# Minibinder substitutions against a DUF4402 domain-containing protein

The target is a DUF4402 domain-containing protein from an Alphaproteobacteria bacterium.

Target sequence: MGIMRTAATVALSTAMLAGTAIAPAFAATNGSVGASSTGTATVTAFVGSLVRVTAVDDLALGTWTGTGALETSDSVCIWTTTGGYNVTATGSGVGGGFSLSNGASGTLDYAVKWDDAPTSSTLAAMTSGTALTGQVSGANTTDCNAGSSLTATVGVEITETDLTAADSGSYTGVLTLLIAPE

Starting binder sequence: SGIRLYITILELYEYSEENVKKVKKAMEESLEALASKISEEIRKQVKENFKKMLEKLREEAEKAAQ

Backbone model:
């Protein structure tokens, strides 16, 4: 329950005709600072606990060549007003499982890993539905300086054992990540 | 011949009914954007899994507030 009860509204103009052509400042994201004035010439603003995620790519694991595990990772931008966050993952498998489907009865399990550093090789394993807490972001802008200073790594791995046992075909899944400030 | 994992990322600021509604709407929009790339069965399973995850997080938040 918040202690501050001041209503604050920030008016964002979306009608920029200066030829910049970029969507209205992206300041219309989920995190905004509000300020309002209600006839007393008092303008107040406060910053709540906010997060923003950018620089996310789909993970293409490609075609398995018959040996080895398949691994890939993506570096992402996590920005937060608090400096801290948690991440919770769930997959598209039964019960939230991290599994891909071939569109029939074939499934292919994968591991999900996270680190709060970019291009990391020391990723921590995640459990579906269990928040990974204590994550830290030092991002200074909501998009990590247009992606030049990313903050975290998500990785996935499919083991050679599971690949060897899998039916041939294409496998597809959806990984859902929920980011919350701490 | 391909193995592909689509990623949907959602942001939940403060836990509240309003913010939960916003994140559920964002999930629906993300799944609609994937409609031509994933099966309807995958879409249904993602929604069910997400609802269960949100309920677990709500229960944890209620316990932490006690």
């Amino acid at each position: 329950m918040g202690i501050m009860r001041t209503a604050a509204t920030v008016a964002l103009s979306t009608a920029m005709l200066a030829g910049t052509a970029i969507a209205p400042a992206f300041a219309a994201t989920n995190g905004s600072v509000g300020a309002s004035s209600t006839g007393t010439a008092t303008v107040t603003a406060f910053v709540g606990s906010l997060v923003r995620v950018t620089a996310v790519d789909d993970l293409a694991l490609g075609t398995w060549t018959g040996t080895g595990a398949l691994e890939t990772s993506d570096s992402v931008c996590i920005w937060t007003t608090t400096g801290g966050y948690n991440v919770t993952a769930t997959g598209s498998g039964v019960g939230g499982g991290f599994s891909l489907s071939n569109g029939a009865s074939g499934t292919l399990d994968y591991a999900v890993k996270w680190d709060d550093a970019p291009t990391s090789s020391t990723l921590a394993a995640m459990t579906s539905g269990t928040a990974l807490t204590g994550q830290v972001s030092g991002a200074n802008t909501t998009d990590c300086n247009a992606g030049s200073s990313l903050t975290a790594t998500v990785g996935v791995e499919i083991t050679e054992t599971d690949l060897t046992a899998a039916d041939s075909g294409s496998y597809t899944g959806v990984l859902t990540l929920l980011i919350a400030p701490e | 011949s391909g193995i592909r994992l689509y990623i949907t990322i959602l942001e939940l600021y403060e836990y509240s009914e309003e913010n939960v509604k916003k994140v559920k709407k964002a999930m629906e929009e993300s799944l609609e954007a994937l409609a031509s790339k994933i099966s309807e069965e995958i879409r249904k399973q993602v929604k069910e899994n997400f609802k269960k995850m949100l309920e677990k997080l709500r229960e944890e938040a209620e316990k932490a507030a006690q």

All structures and outcomes described here are computed predictions, not measurements.

## 1. Y6D

Binder Y6, in the strand, packs against target D58 and T172 and pairs through its backbone with G173 and L175. With Y6D, predicted binding weakens relative to the starting design, which remains the baseline. Aspartate keeps the pairing but loses the packing, and the binder shifts, losing backbone bonds to target L59 and L61. A short, acidic side chain probably sits poorly near D58.

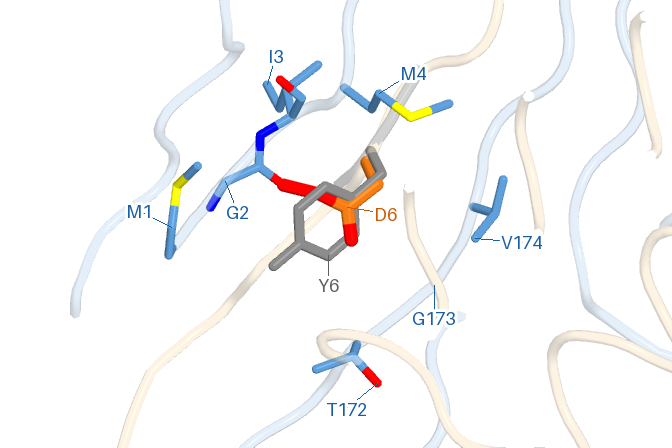
Y6D near target T172, G173 and V174, with the old side chain gray, the new one orange and target residues blue. The close-ups each come from a single predicted structure, whose polar contacts are dashed; the discussion ignores those that don't recur across predictions.

## 2. Y13P

Binder Y13, in the loop after the strand, rests on target L50 and V51. Owing to Y13P, the modelled complex strengthens, and this variant becomes the baseline. Proline touches only L50, so added contact does not explain the gain. Its ring may instead stiffen the backbone where the strand ends.

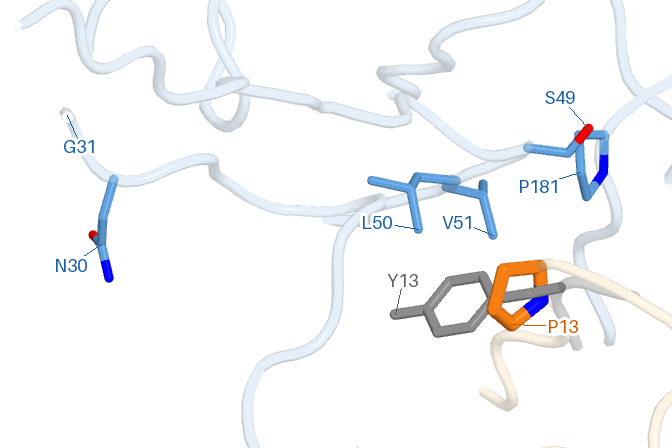
Y13P with target S49, L50, V51 and P181.

## 3. L5G

Binder L5 packs against target L59, Y110 and G173 through L175, with a backbone bond to L59. In the prediction, L5G seems to hurt binding severely. Only the backbone bond survives, and the binder shifts. Glycine probably leaves a hydrophobic pocket empty while making the strand more flexible.

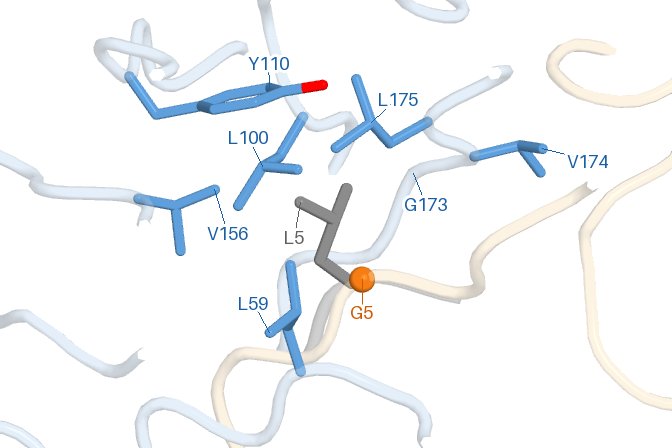
L5G among target L59, L100, Y110, V156 and L175.

## 4. L12H

Binder L12, at the end of the strand, forms a backbone bond with target I179. The L12H change greatly reduces predicted binding. Histidine keeps the bond and adds packing on target L178, although binder I7 loses target L175. The contacts do not readily explain so large a drop, but a polar ring may suit this nonpolar patch poorly.

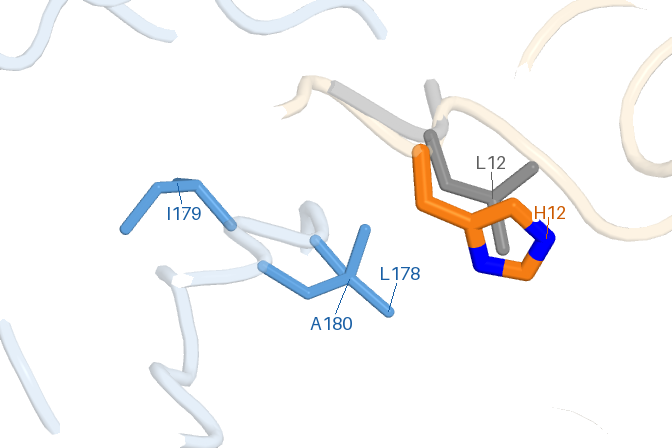
L12H beside target L178, I179 and A180.

## 5. L10W+P13N

Binder L10 packs on target T176 and L178 and pairs with L177 and I179, while binder P13 touches target L50. For L10W+P13N, predicted binding deteriorates sharply from the baseline. Tryptophan keeps the pairing but loses the packing; asparagine retains L50 and bonds to the target V51 backbone. An oversized ring or the loss of proline's rigidity could be responsible, and this round cannot separate them.

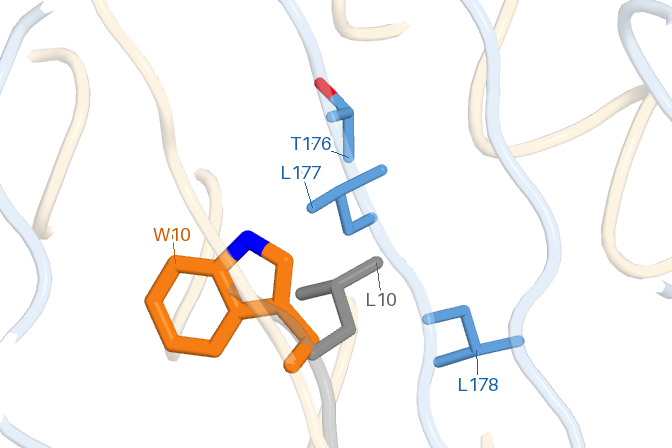
L10W next to target T176, L177 and L178.

## 6. V46R

Binder V46, in the second helix, lies against target S92 and V174. With V46R, predicted binding is far weaker than at baseline. The variant cannot be placed reliably on the target, so its contacts are unknown. A long, charged arginine probably does not fit where a compact valine meets V174.

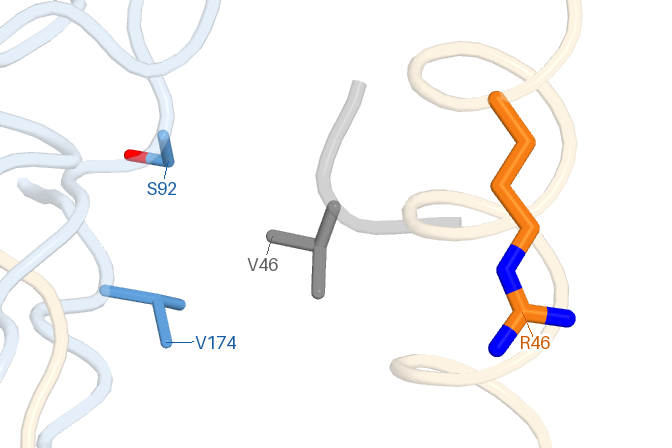
V46R, laid onto the earlier design's pose, with target S92 and V174.

## 7. I3V+P13Y

Binder I3 packs on target L61 and I158 and forms backbone bonds with L61 and G62, while binder P13 contacts target L50. Owing to I3V+P13Y, the modelled complex weakens. Valine loses I158 and the bond to L61; tyrosine touches target L50 and P181. The shorter valine may underfill its site, but P13Y also reverses the gain of round 2 and could account for the decline.

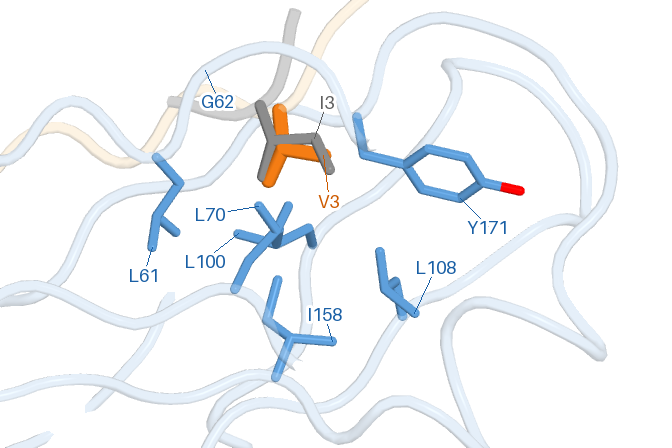
I3V among target L61, G62, I158 and Y171.

## 8. L5Y

Binder L5 occupies the pocket lined by target L59, Y110 and L175. L5Y seems, by prediction, to damage binding badly. No dependable arrangement of the complex emerges. Tyrosine may be too large, or its hydroxyl too polar; together with L5G, this suggests a pocket that needs filling but is selective about the side chain.

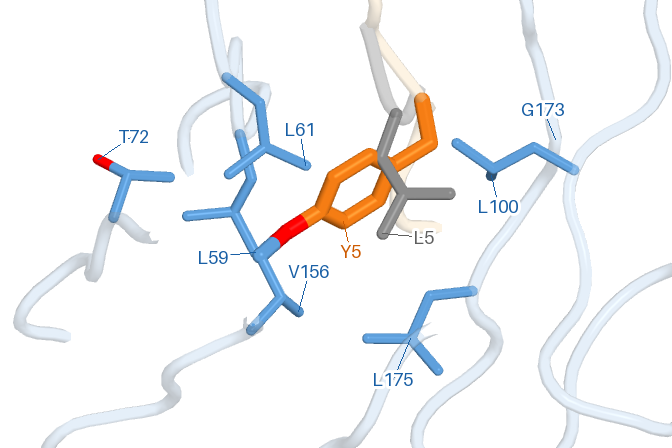
L5Y among target L59, L61, L100, V156 and L175.

## 9. Q45I

Binder Q45, in the second helix, packs against S92 and G93 in a glycine-rich target loop. The Q45I change cuts predicted binding substantially. Isoleucine touches only S92, and binder I7 exchanges target L175 for L177. Flexible, polar glutamine may suit the loop's backbone better than a branched hydrophobe, which is also less favorable in a helix.

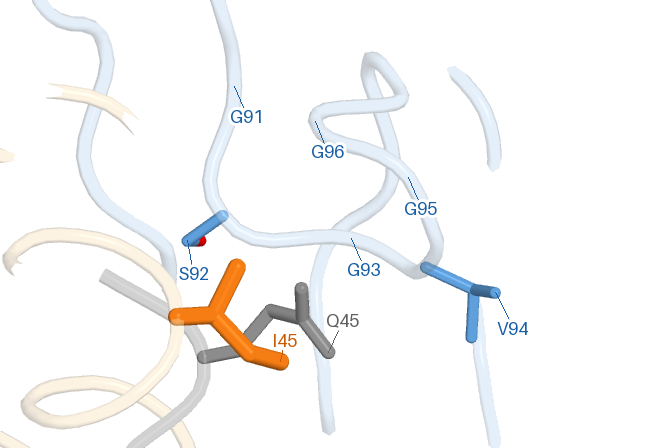
Q45I alongside target G91 through G96.

## 10. E41P

Binder E41, also in the second helix, only grazes target G103 and A104. For E41P, expected binding deteriorates relative to the baseline. Proline makes no lasting target contact. Since little contact is lost, the likelier cause is that proline, lacking a backbone amide hydrogen, disturbs the helix.

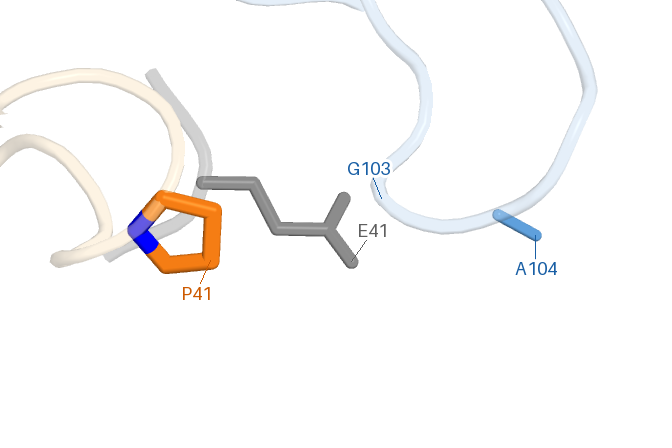
E41P near target G103 and A104.

## 11. I3L

Binder I3 sits against target L61 and I158, with backbone bonds to L61 and G62. With I3L, predicted binding falls below the baseline. Leucine gives up all these contacts and packs on target Y171 instead. The side chains are isomers, so shape probably matters: isoleucine branches closer to the backbone, which also favors a strand.

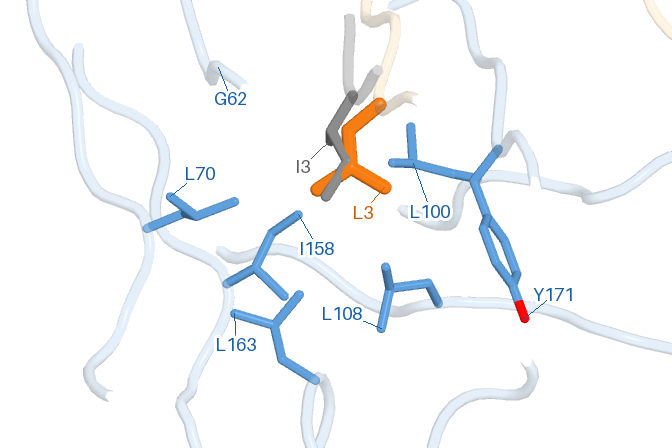
I3L among target G62, L100, I158 and Y171.

## 12. R4Y+E14L

Binder R4 pairs through its backbone with target Y171 and G173, while binder E14, in the loop, brushes target G48 and S49. Owing to R4Y+E14L, the modelled complex loses strength. Tyrosine preserves the pairing, and leucine only skims S49. These nearly unchanged contacts neither explain the decline nor single out either substitution.

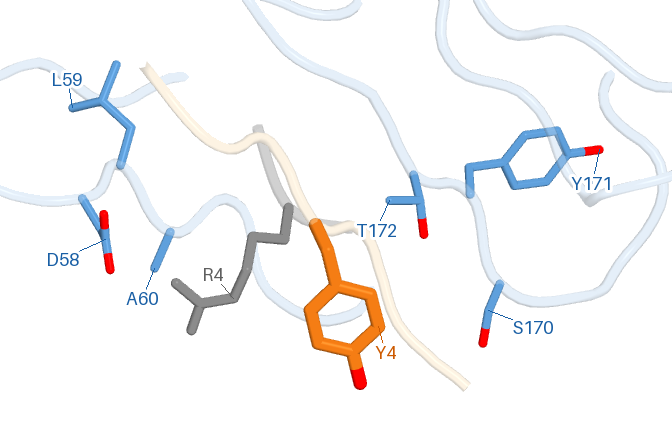
R4Y near target D58, S170, Y171 and T172.

## 13. I9F+I42T

Binder I9, in the strand, packs on target V53, V56 and L177; binder I42, in the second helix, packs on target S101 and T172. I9F+I42T seems to matter little for predicted binding and is not carried forward. Phenylalanine keeps the old contacts and also reaches target V76, W114 and I179, whereas threonine makes only glancing contact with target S92 and V174. Deeper packing may offset a loss at the helix, or both substitutions may be neutral.

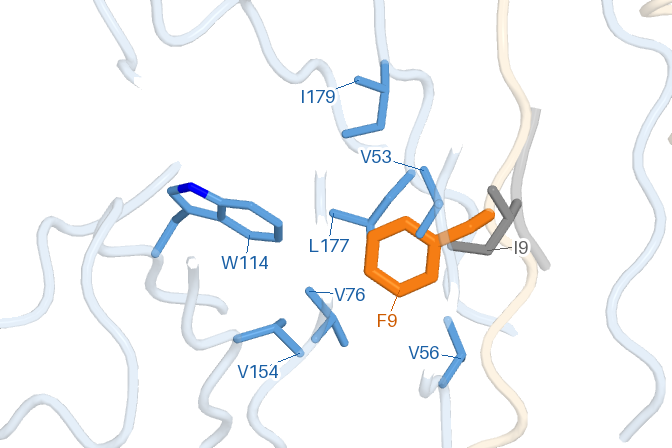
I9F among target V53, V56, V76, W114, L177 and I179.

## 14. I7V+L34D

Binder I7, in the strand, packs on target V56, L59 and L175 and has a backbone hydrogen bond to D58. Binder L34, in the first helix, touches target V174. The I7V+L34D change hurts predicted binding. Valine no longer reaches L175, and aspartate has no persistent target contact. Each substitution removes hydrophobic packing, so either may contribute.

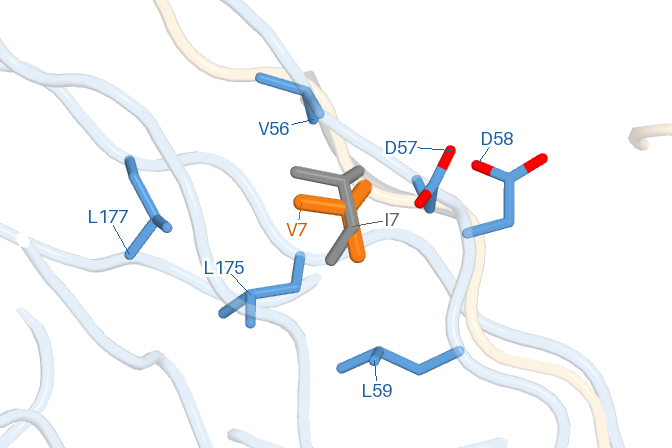
I7V with target V56, D58, L59 and L175.

## 15. R4S+L12I

Binder R4 forms backbone bonds with target Y171 and G173, and binder L12 does so with target I179. For R4S+L12I, predicted binding improves, and the variant becomes the baseline. The bonds persist, and isoleucine adds packing on target L178 and A180. As the binder shifts, its Y15 gains target A180 and its L57 gains target T88, while its I3 loses the bond to G62 and its P13 leaves L50. Isoleucine, nonpolar and strand-favoring, plausibly suits this patch better than histidine, but serine's contribution cannot be separated from it.

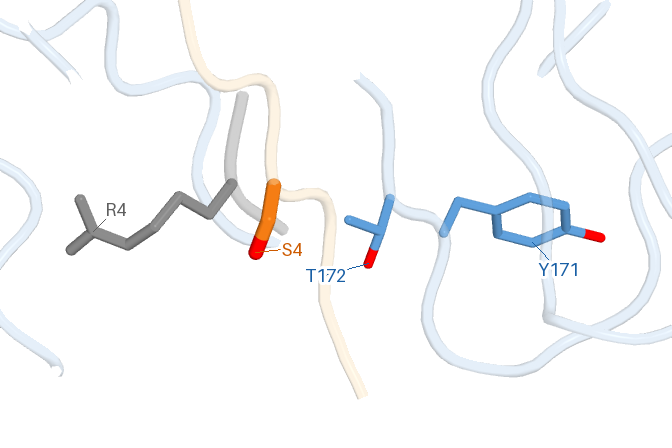
R4S near target Y171 and T172, with the old binder laid onto the new pose.

## 16. L54H

Binder L54, in the second helix, makes marginal contact with target L178. With L54H, predicted binding weakens, and the baseline is retained. Histidine makes no consistent target contact, and the binder shifts: its I3 regains backbone bonds to target L61 and G62, but its L5, Y15 and M27 lose target V156, A180 and T176, respectively. Leucine may support the binder's own packing and thereby position other residues.

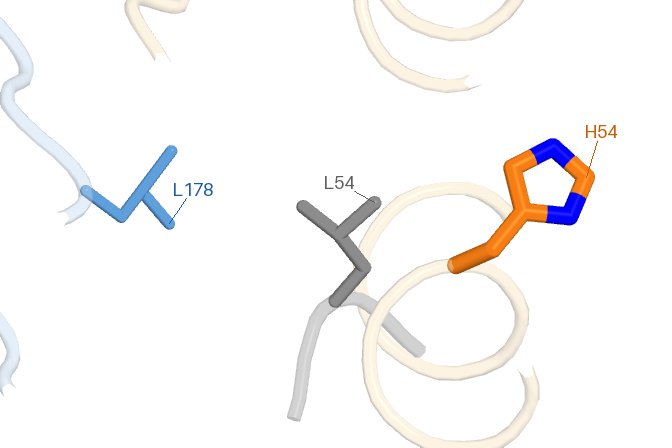
L54H near target L178.

## Final design and what the predictions favor

The best design comes from round 15 and carries R4S+L12I+Y13P. Its interface is modelled with confidence, and its predicted binding is far better than that of the starting design.

Final binder sequence: SGISLYITILEIPEYSEENVKKVKKAMEESLEALASKISEEIRKQVKENFKKMLEKLREEAEKAAQ

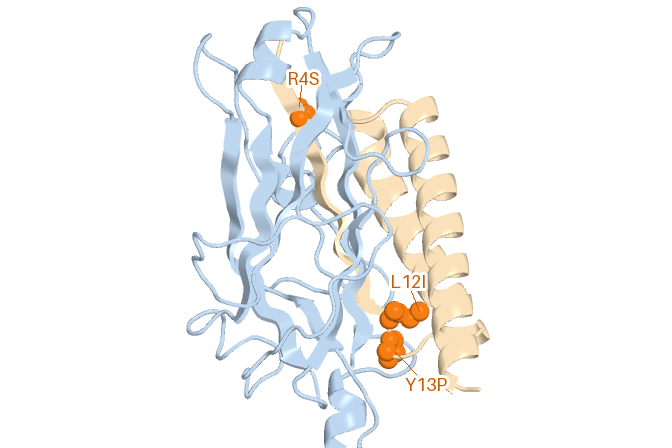
The final complex, with the target pale blue, the binder pale orange and side chains that differ from the start as orange spheres.

The predictions favor a binder strand that pairs with target Y171 through I179 and presents well-fitted hydrophobic side chains. Binder I3 packs on target L61 and I158, and binder L5 among target L100, Y110 and V156; isoleucine and leucine, respectively, outperform the alternatives tried. Binder Y6 favors its aromatic ring over aspartate, and proline is preferred just beyond the strand at position 13. Evidence from paired substitutions is less certain, but is consistent with isoleucine at 7 and 12, leucine at 10, serine at 4 and room for phenylalanine at 9.

The second helix forms the other main contact surface. Here the predictions favor compact, nonpolar binder V46 against target S92 and V174, polar binder Q45 beside target G93, and leucine at 54. Binder N49, which hydrogen-bonds to the target's glycine-rich loop, and binder F50 and M53, which pack on its strands, remain untested. The predictions argue against emptying or overfilling the pocket around binder L5, placing charged or polar groups at positions 6, 12, 46 or 54, and introducing proline within the helix.